The target is a DUF4178 domain-containing protein from Alteromonadaceae.

Target sequence: MGFFSKLFGGDSSTQVSKISHPNQLKQGDVVNFCDSFALPELIRKQSYQVAKVNTYQFEHQVINEFVLQGGHHQQVFMSIESDDEEWLNLSIKLKRSQVGQLFDLEQFAEIFEEESQPELALQVEEPELNNWLAPVYFRQNYAQRGYFYDQDFRPNKPSLEEDDGSEPFDYFSLSNADESHSVEIEVWQDGDTDVLLSIHRPLTDIVDMYPGASRDQ

Starting binder: PNNPRRGDEESAFLIIILRRDGDRYRLTVRVGDTAPPALQPYKGRDYVSSDLEELKPILRELLRIAYAPD

In silico complex, binder last:
Amino acid sequence: MGFFSKLFGGDSSTQVSKISHPNQLKQGDVVNFCDSFALPELIRKQSYQVAKVNTYQFEHQVINEFVLQGGHHQQVFMSIESDDEEWLNLSIKLKRSQVGQLFDLEQFAEIFEEESQPELALQVEEPELNNWLAPVYFRQNYAQRGYFYDQDFRPNKPSLEEDDGSEPFDYFSLSNADESHSVEIEVWQDGDTDVLLSIHRPLTDIVDMYPGASRDQ
Amino acid sequence: PNNPRRGDEESAFLIIILRRDGDRYRLTVRVGDTAPPALQPYKGRDYVSSDLEELKPILRELLRIAYAPD
Repeated sequence: MGFFSKLFGGDSSTQVSKISHPNQLKQGDVVNFCDSFALPELIRKQSYQVAKVNTYQFEHQVINEFVLQGGHHQQVFMSIESDDEEWLNLSIKLKRSQVGQLFDLEQFAEIFEEESQPELALQVEEPELNNWLAPVYFRQNYAQRGYFYDQDFRPNKPSLEEDDGSEPFDYFSLSNADESHSVEIEVWQDGDTDVLLSIHRPLTDIVDMYPGASRDQ
Repeated sequence: PNNPRRGDEESAFLIIILRRDGDRYRLTVRVGDTAPPALQPYKGRDYVSSDLEELKPILRELLRIAYAPD
């Protein structure tokens, strides 16, 4: 390998698309996930292609969302969360009927009550959602205003003074005690409501990232 | 996470938020255009009461209709 590196002028560092961090991913790129028992089967050892990169704008942060498509119909949504360290947020969207199956609707209703302290408890085991779910969740966010753009603005940001083309929503979230699992809710202005199951994983759960053929676009 | 308008039959049809509004409570109800007929009479309504217990049953019934399992 060293000899070939000299022949190509440092091939490990030149002309290879250098995806060293998931925040560099673009439409068409491929992501491979590790073999961790903590990962849902949908993710564990699977390859995904980035189908789209979207943007969420909140009051104090901008979040890029990577829409991941595998060899199945279920899309996985990935973003990178930062606090003291960086984490992967991996999400799937629940079907409307699944919300009432998984959760007690009285507890679910409390999420939308500002002066409540909702506890959302899982009421059934669902083997197909193994590792996506925790036994109980506590509300972390209540009705935080966000703006969704079906567009990648990187390296720039959306304008904060006028929301041209954005879709506004109110954001609710609940997490389990160690914040490894979340339920996220996006309430859109036209009445649609999305409910998602999310997990928070180390960045090292991504073992490989490859540039897609369409990067020259 | 994705555009909510992309023909996703899986989304719920109902927005309900119960907040304190001064000395009263406000229940805001929005109903999506594709919502079942049972929800259409509630489209665009606000319910206001000084008694929270008058609003909770409305919130729960509407969520039951929107999220009930088949």

Every structure and binding outcome described here is predicted by computation, not measured.

## Mutant 1: Y67->F

Y67, in the binder's second helix, rests against the target's R96, V99, L105 and F108. Under Y67->F, the predicted interface is about as strong as before, and the starting design stays.

F67 keeps those neighbors and adds target T193, V195 and a backbone hydrogen bond with G100, while contacts elsewhere come and go. The hydroxyl appears dispensable.

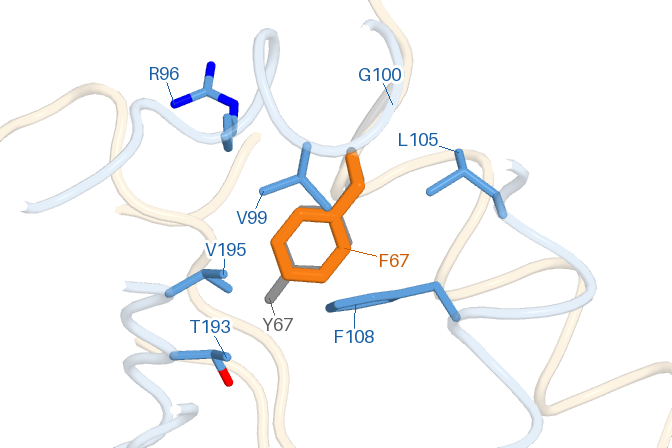
Y67->F, with the old side chain gray, the new one orange, and target residues including R96, V99, L105 and F108 blue. The close-ups each come from a single predicted structure, whose polar contacts are dashed; the description keeps to bonds found in a majority of the models.

## Mutant 2: L63->W

One turn earlier in that helix, L63 touches target A109 and F112. The predicted verdict on L63->W is a loss, and leucine is retained.

The mutant has no reliable modelled position on the target. Tryptophan may be too bulky to fit between the binder and target helices.

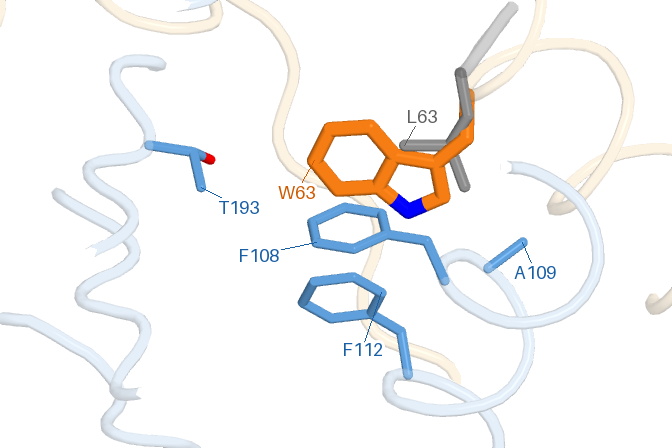
L63->W beside target F108, A109, F112 and T193.

## Mutant 3: P1->Q

P1 begins the binder's opening loop and only grazes target Y56, E65, F77 and E186. Once P1->Q is introduced, predicted binding is neither tighter nor weaker, so the substitution is set aside.

Q1 brushes target E167 instead. Binder A66 gains a backbone hydrogen bond to target R96, while binder S11 loses its packing against target D192.

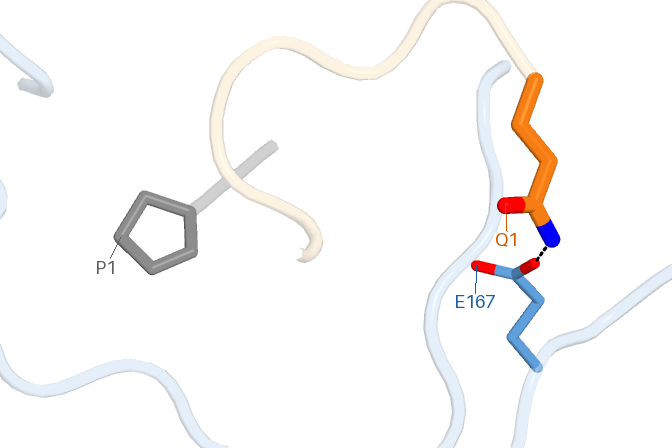
P1->Q near target E167, with the old binder laid onto the new pose.

## Mutant 4: P1->K

This substitution puts a positive side chain in place of the same lightly engaged proline. Under P1->K, the computed interface strength hardly changes, and proline stays.

K1 also just skims target E167, despite their opposite charges. The terminus probably contributes little.

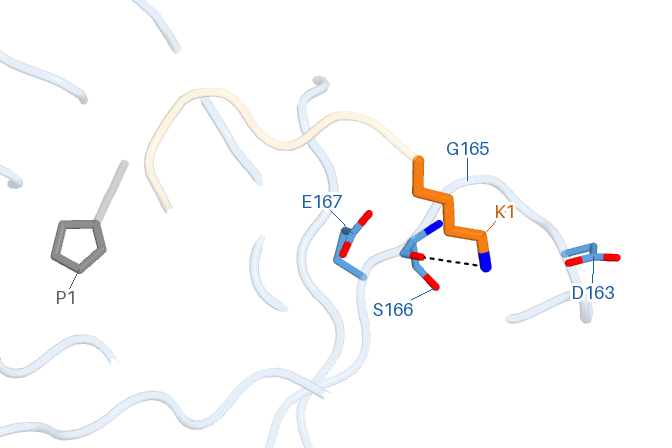
P1->K near target D163, G165, S166 and E167, with the old binder laid onto the new pose.

## Mutant 5: P4->M

P4, in the same binder loop, makes only glancing contact with target E167. For P4->M, the computed verdict is a loss, and the mutant is dropped.

No dependable pose emerges, and so faint a contact does not explain the result. Proline's rigid ring may help shape the loop.

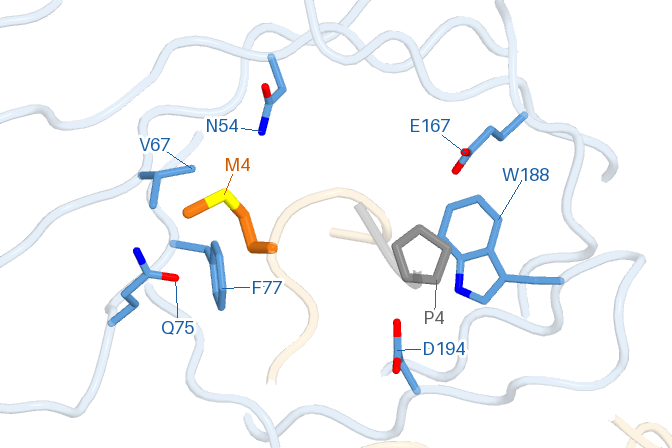
P4->M laid onto the earlier design's pose, near target F77, E167 and W188.

## Mutant 6: R60->Q

R60, in the binder's second helix, lies against target E106 and A109 and forms salt bridges with E106 and E113. With R60->Q in place, the binder is expected to hold about as tightly, and arginine stays.

Q60 touches only E106. Both salt bridges vanish at no evident cost, perhaps because water competes well for these charges.

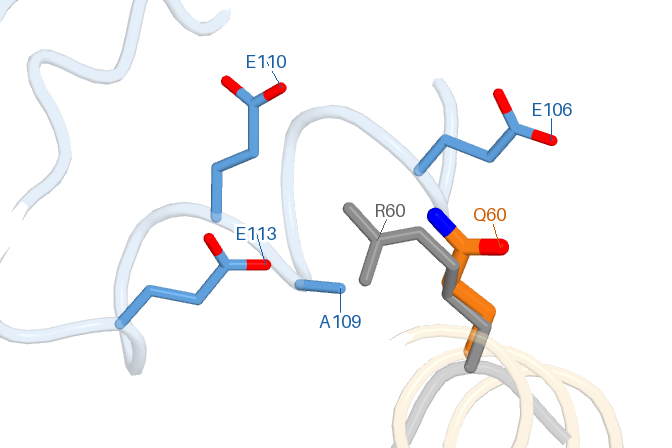
R60->Q facing target E106, A109, E110 and E113.

## Mutant 7: Y67->W

Here the binder ring that sits among target R96, V99, L105 and F108 is enlarged. Under Y67->W, the predicted interface becomes weaker, so tyrosine is kept.

The complex cannot be modelled with confidence. Since phenylalanine is tolerated, the site likely has room for a single ring but not a fused pair.

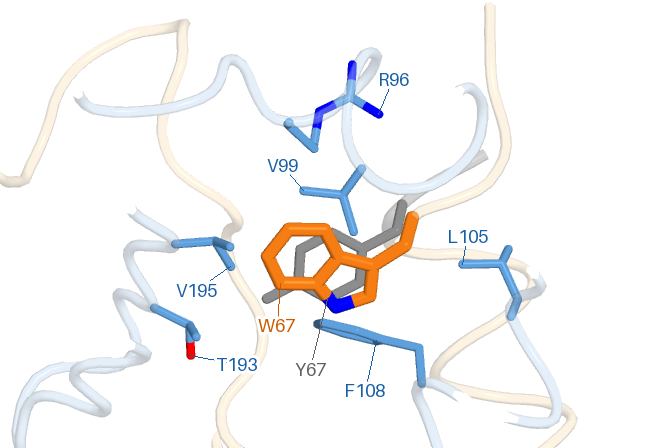
Y67->W among target R96, V99, L105, F108, T193 and V195.

## Mutant 8: D8->Y

D8, in the binder's opening loop, forms a salt bridge with target K93. The modelled verdict on D8->Y is neutral, and the substitution is not carried forward.

Y8 finds no lasting partner on the target, which suggests that the original charge pair adds little.

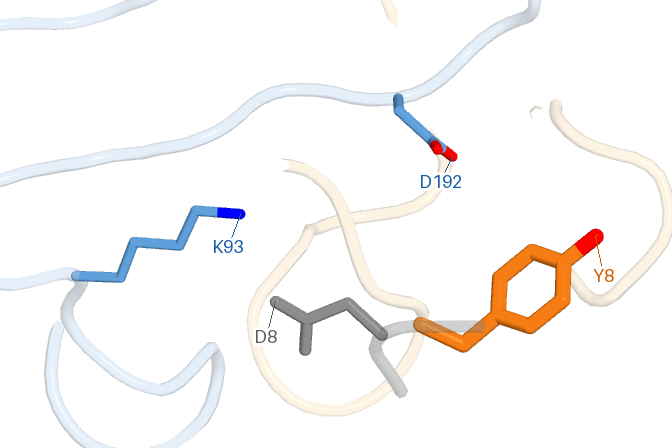
D8->Y near target K93 and D192.

## Mutant 9: Y67->Q

A flexible polar amide replaces the binder ring that contacts target R96, V99, L105 and F108. Once Y67->Q is introduced, predicted binding becomes far weaker, and the mutant is discarded.

Its placement on the target is uncertain. Glutamine presumably cannot cover this largely hydrophobic patch as tyrosine and phenylalanine do, and losing the ring seems costlier than enlarging it.

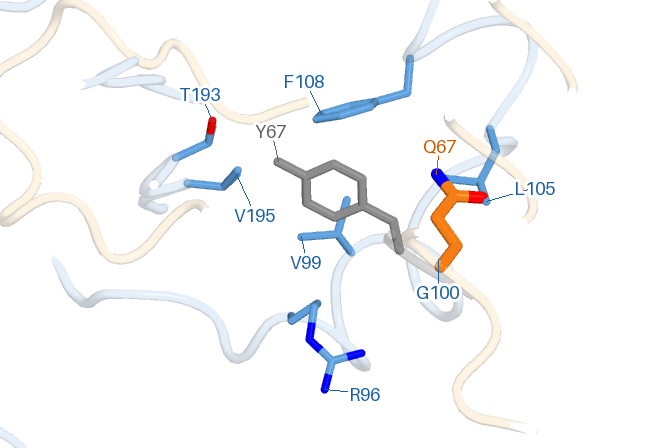
Y67->Q laid onto the earlier design's pose, near target R96, V99, L105 and F108.

## Mutant 10: L63->F

An aromatic ring takes the place of the binder leucine that meets target A109 and F112. Under L63->F, the interface is predicted to weaken, and the starting binder remains the best design so far.

No trustworthy pose is found. Together with the tryptophan mutant, this points to a space too confined for aromatic side chains.

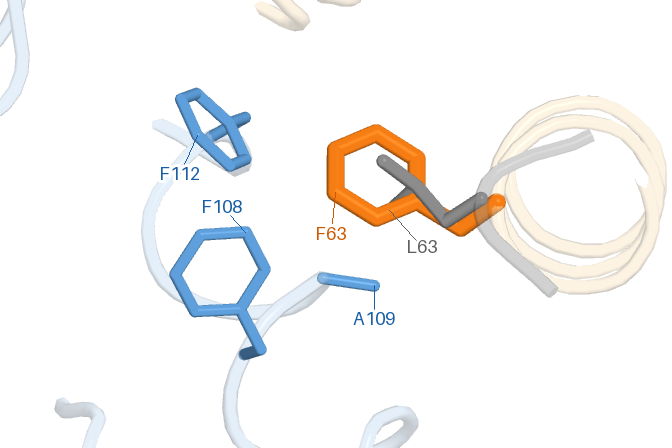
L63->F beside target F108, A109 and F112.

## Mutant 11: R60->Y

Tyrosine replaces the binder arginine that touches target A109 and pairs with E106 and E113. The predicted verdict on R60->Y is neutral, so arginine remains.

Y60 lies against A109 and hydrogen bonds to E113. Binder K56 gains a salt bridge with target E113, and binder A66 a backbone hydrogen bond to target R96. As with glutamine, position 60 seems not to need its charge.

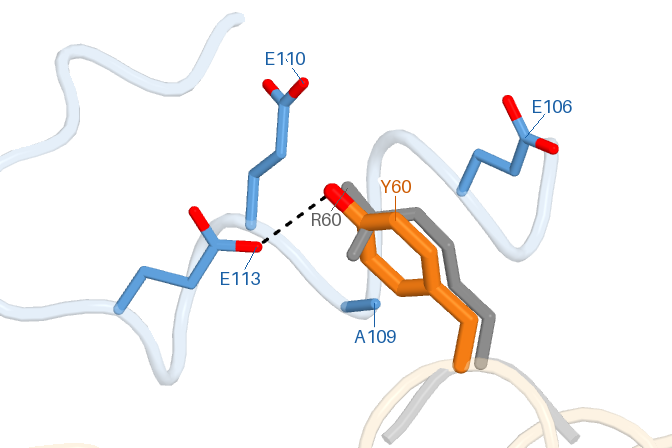
R60->Y facing target E106, A109, E110 and E113.

## Mutant 12: R30->P

R30, in the binder's second strand, scarcely reaches target Q189 and G191. With R30->P introduced, the design becomes a weaker binder in prediction and is not kept.

There is no convincing bound arrangement to inspect. Proline lacks a backbone amide hydrogen and suits strands poorly, so the damage may be to the binder's own fold.

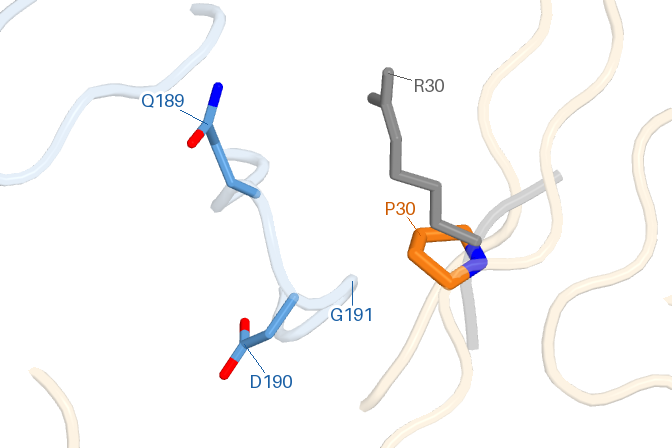
R30->P near target Q189, D190 and G191.

## Mutant 13: L63->I

Binder L63, in contact with target A109 and F112, is exchanged for an isomer that branches closer to the backbone. Under L63->I, the predicted interface becomes far stronger, making this the best design so far.

I63 keeps both contacts and also reaches target L105 and F108, which binder Y67 touches too. Elsewhere, binder R5 meets target E186 and binder D70 hydrogen bonds to target S97, while binder R60 stops packing against target E106. With size unchanged, shape is the likely reason: isoleucine appears to nest against the target helix more closely than leucine, without aromatic bulk.

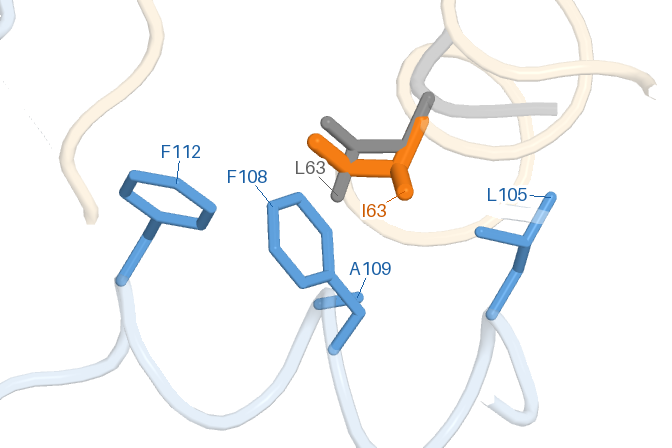
L63->I beside target L105, F108, A109 and F112.

## Mutant 14: I15->R

I15, in the binder's first strand, lies along target V187, W188, Q189 and G191. The computed verdict on adding I15->R is a gain, and L63->I/I15->R becomes the best design so far.

R15 still contacts V187, Q189 and G191 and forms a salt bridge with target D170. Its long stem probably preserves much of the packing while its tip reaches the carboxylate. That apparently outweighs the like charge of nearby target R145, the lost W188 contact, and the parting of binder I16 from target F112.

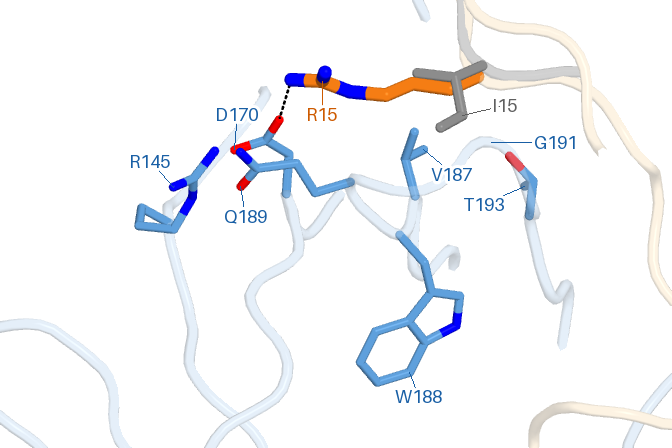
I15->R among target R145, D170, V187, W188, Q189 and G191.

## Mutant 15: Y67->F

In the binder carrying L63->I/I15->R, Y67 touches target R96, V99, L105 and F108 and shares a backbone hydrogen bond with G100. Once Y67->F is introduced, expected affinity is about the same, and tyrosine stays.

F67 preserves these contacts and again adds target T193 and V195. Even beside I63, the ring seems to be what matters.

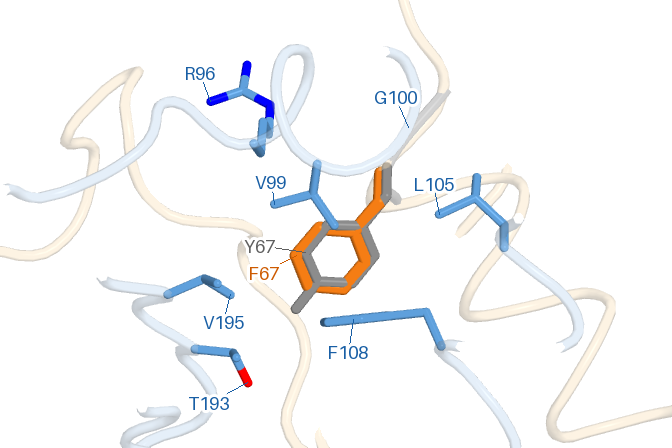
Y67->F among target R96, V99, G100, L105, F108, T193 and V195.

## Mutant 16: F13->K

F13, in the loop just before the binder's first strand, leans on target R96. Under F13->K, the modelled interface becomes stronger, and the substitution joins the best design so far.

K13 trades that contact for a salt bridge with target D192. The pairing may be useful because it lies between the backbone hydrogen bonds that tie binder A12 and L14 to the target.

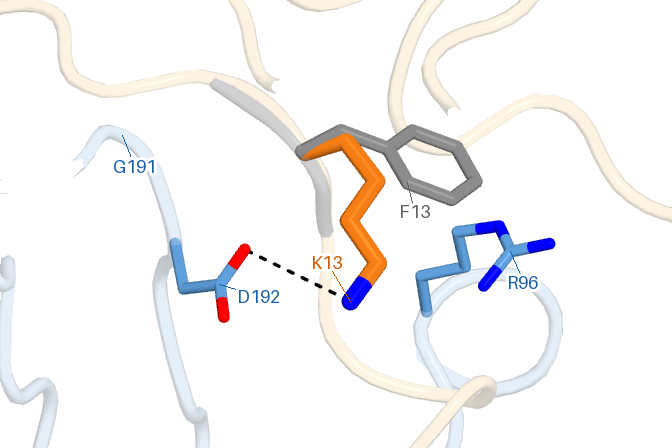
F13->K near target R96, G191 and D192.

## Mutant 17: R19->Q

R19, in the binder's first strand, rests against target E114 and Y142. The predicted verdict on R19->Q is neutral, and arginine is retained.

Q19 keeps E114 but lets go of Y142, suggesting that this side-chain contact is a minor one.

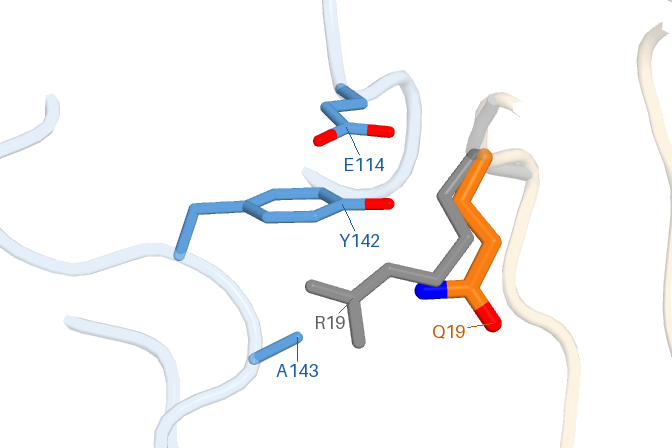
R19->Q near target E114, Y142 and A143.

## What the target wants

The best design overall carries L63->I/I15->R/F13->K and is predicted to bind far better than the start, with a confidently modelled interface.

Final binder: PNNPRRGDEESAKLRIILRRDGDRYRLTVRVGDTAPPALQPYKGRDYVSSDLEELKPILRELIRIAYAPD

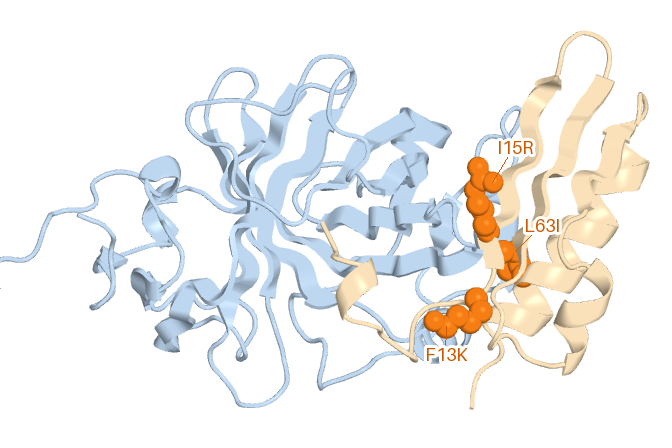
The final complex, with the target pale blue, the binder pale orange, and the side chains of K13, R15 and I63 as orange spheres.

The predictions favor closely fitted side chains on the target's hydrophobic patch around L105, F108 and F112: isoleucine at binder position 63, and tyrosine or phenylalanine at 67. They also favor long, positive side chains at binder positions 13 and 15, paired with target D192 and D170. Around these, binder A12, L14, R15 and L18 make backbone hydrogen bonds with target T193, G191, F112 and E114.

Binder positions 1, 8, 19 and 60 tolerate the substitutions tried, even where salt bridges are lost. The predictions argue against aromatic bulk at 63, tryptophan or glutamine at 67, methionine in place of P4, and proline in the strand at 30.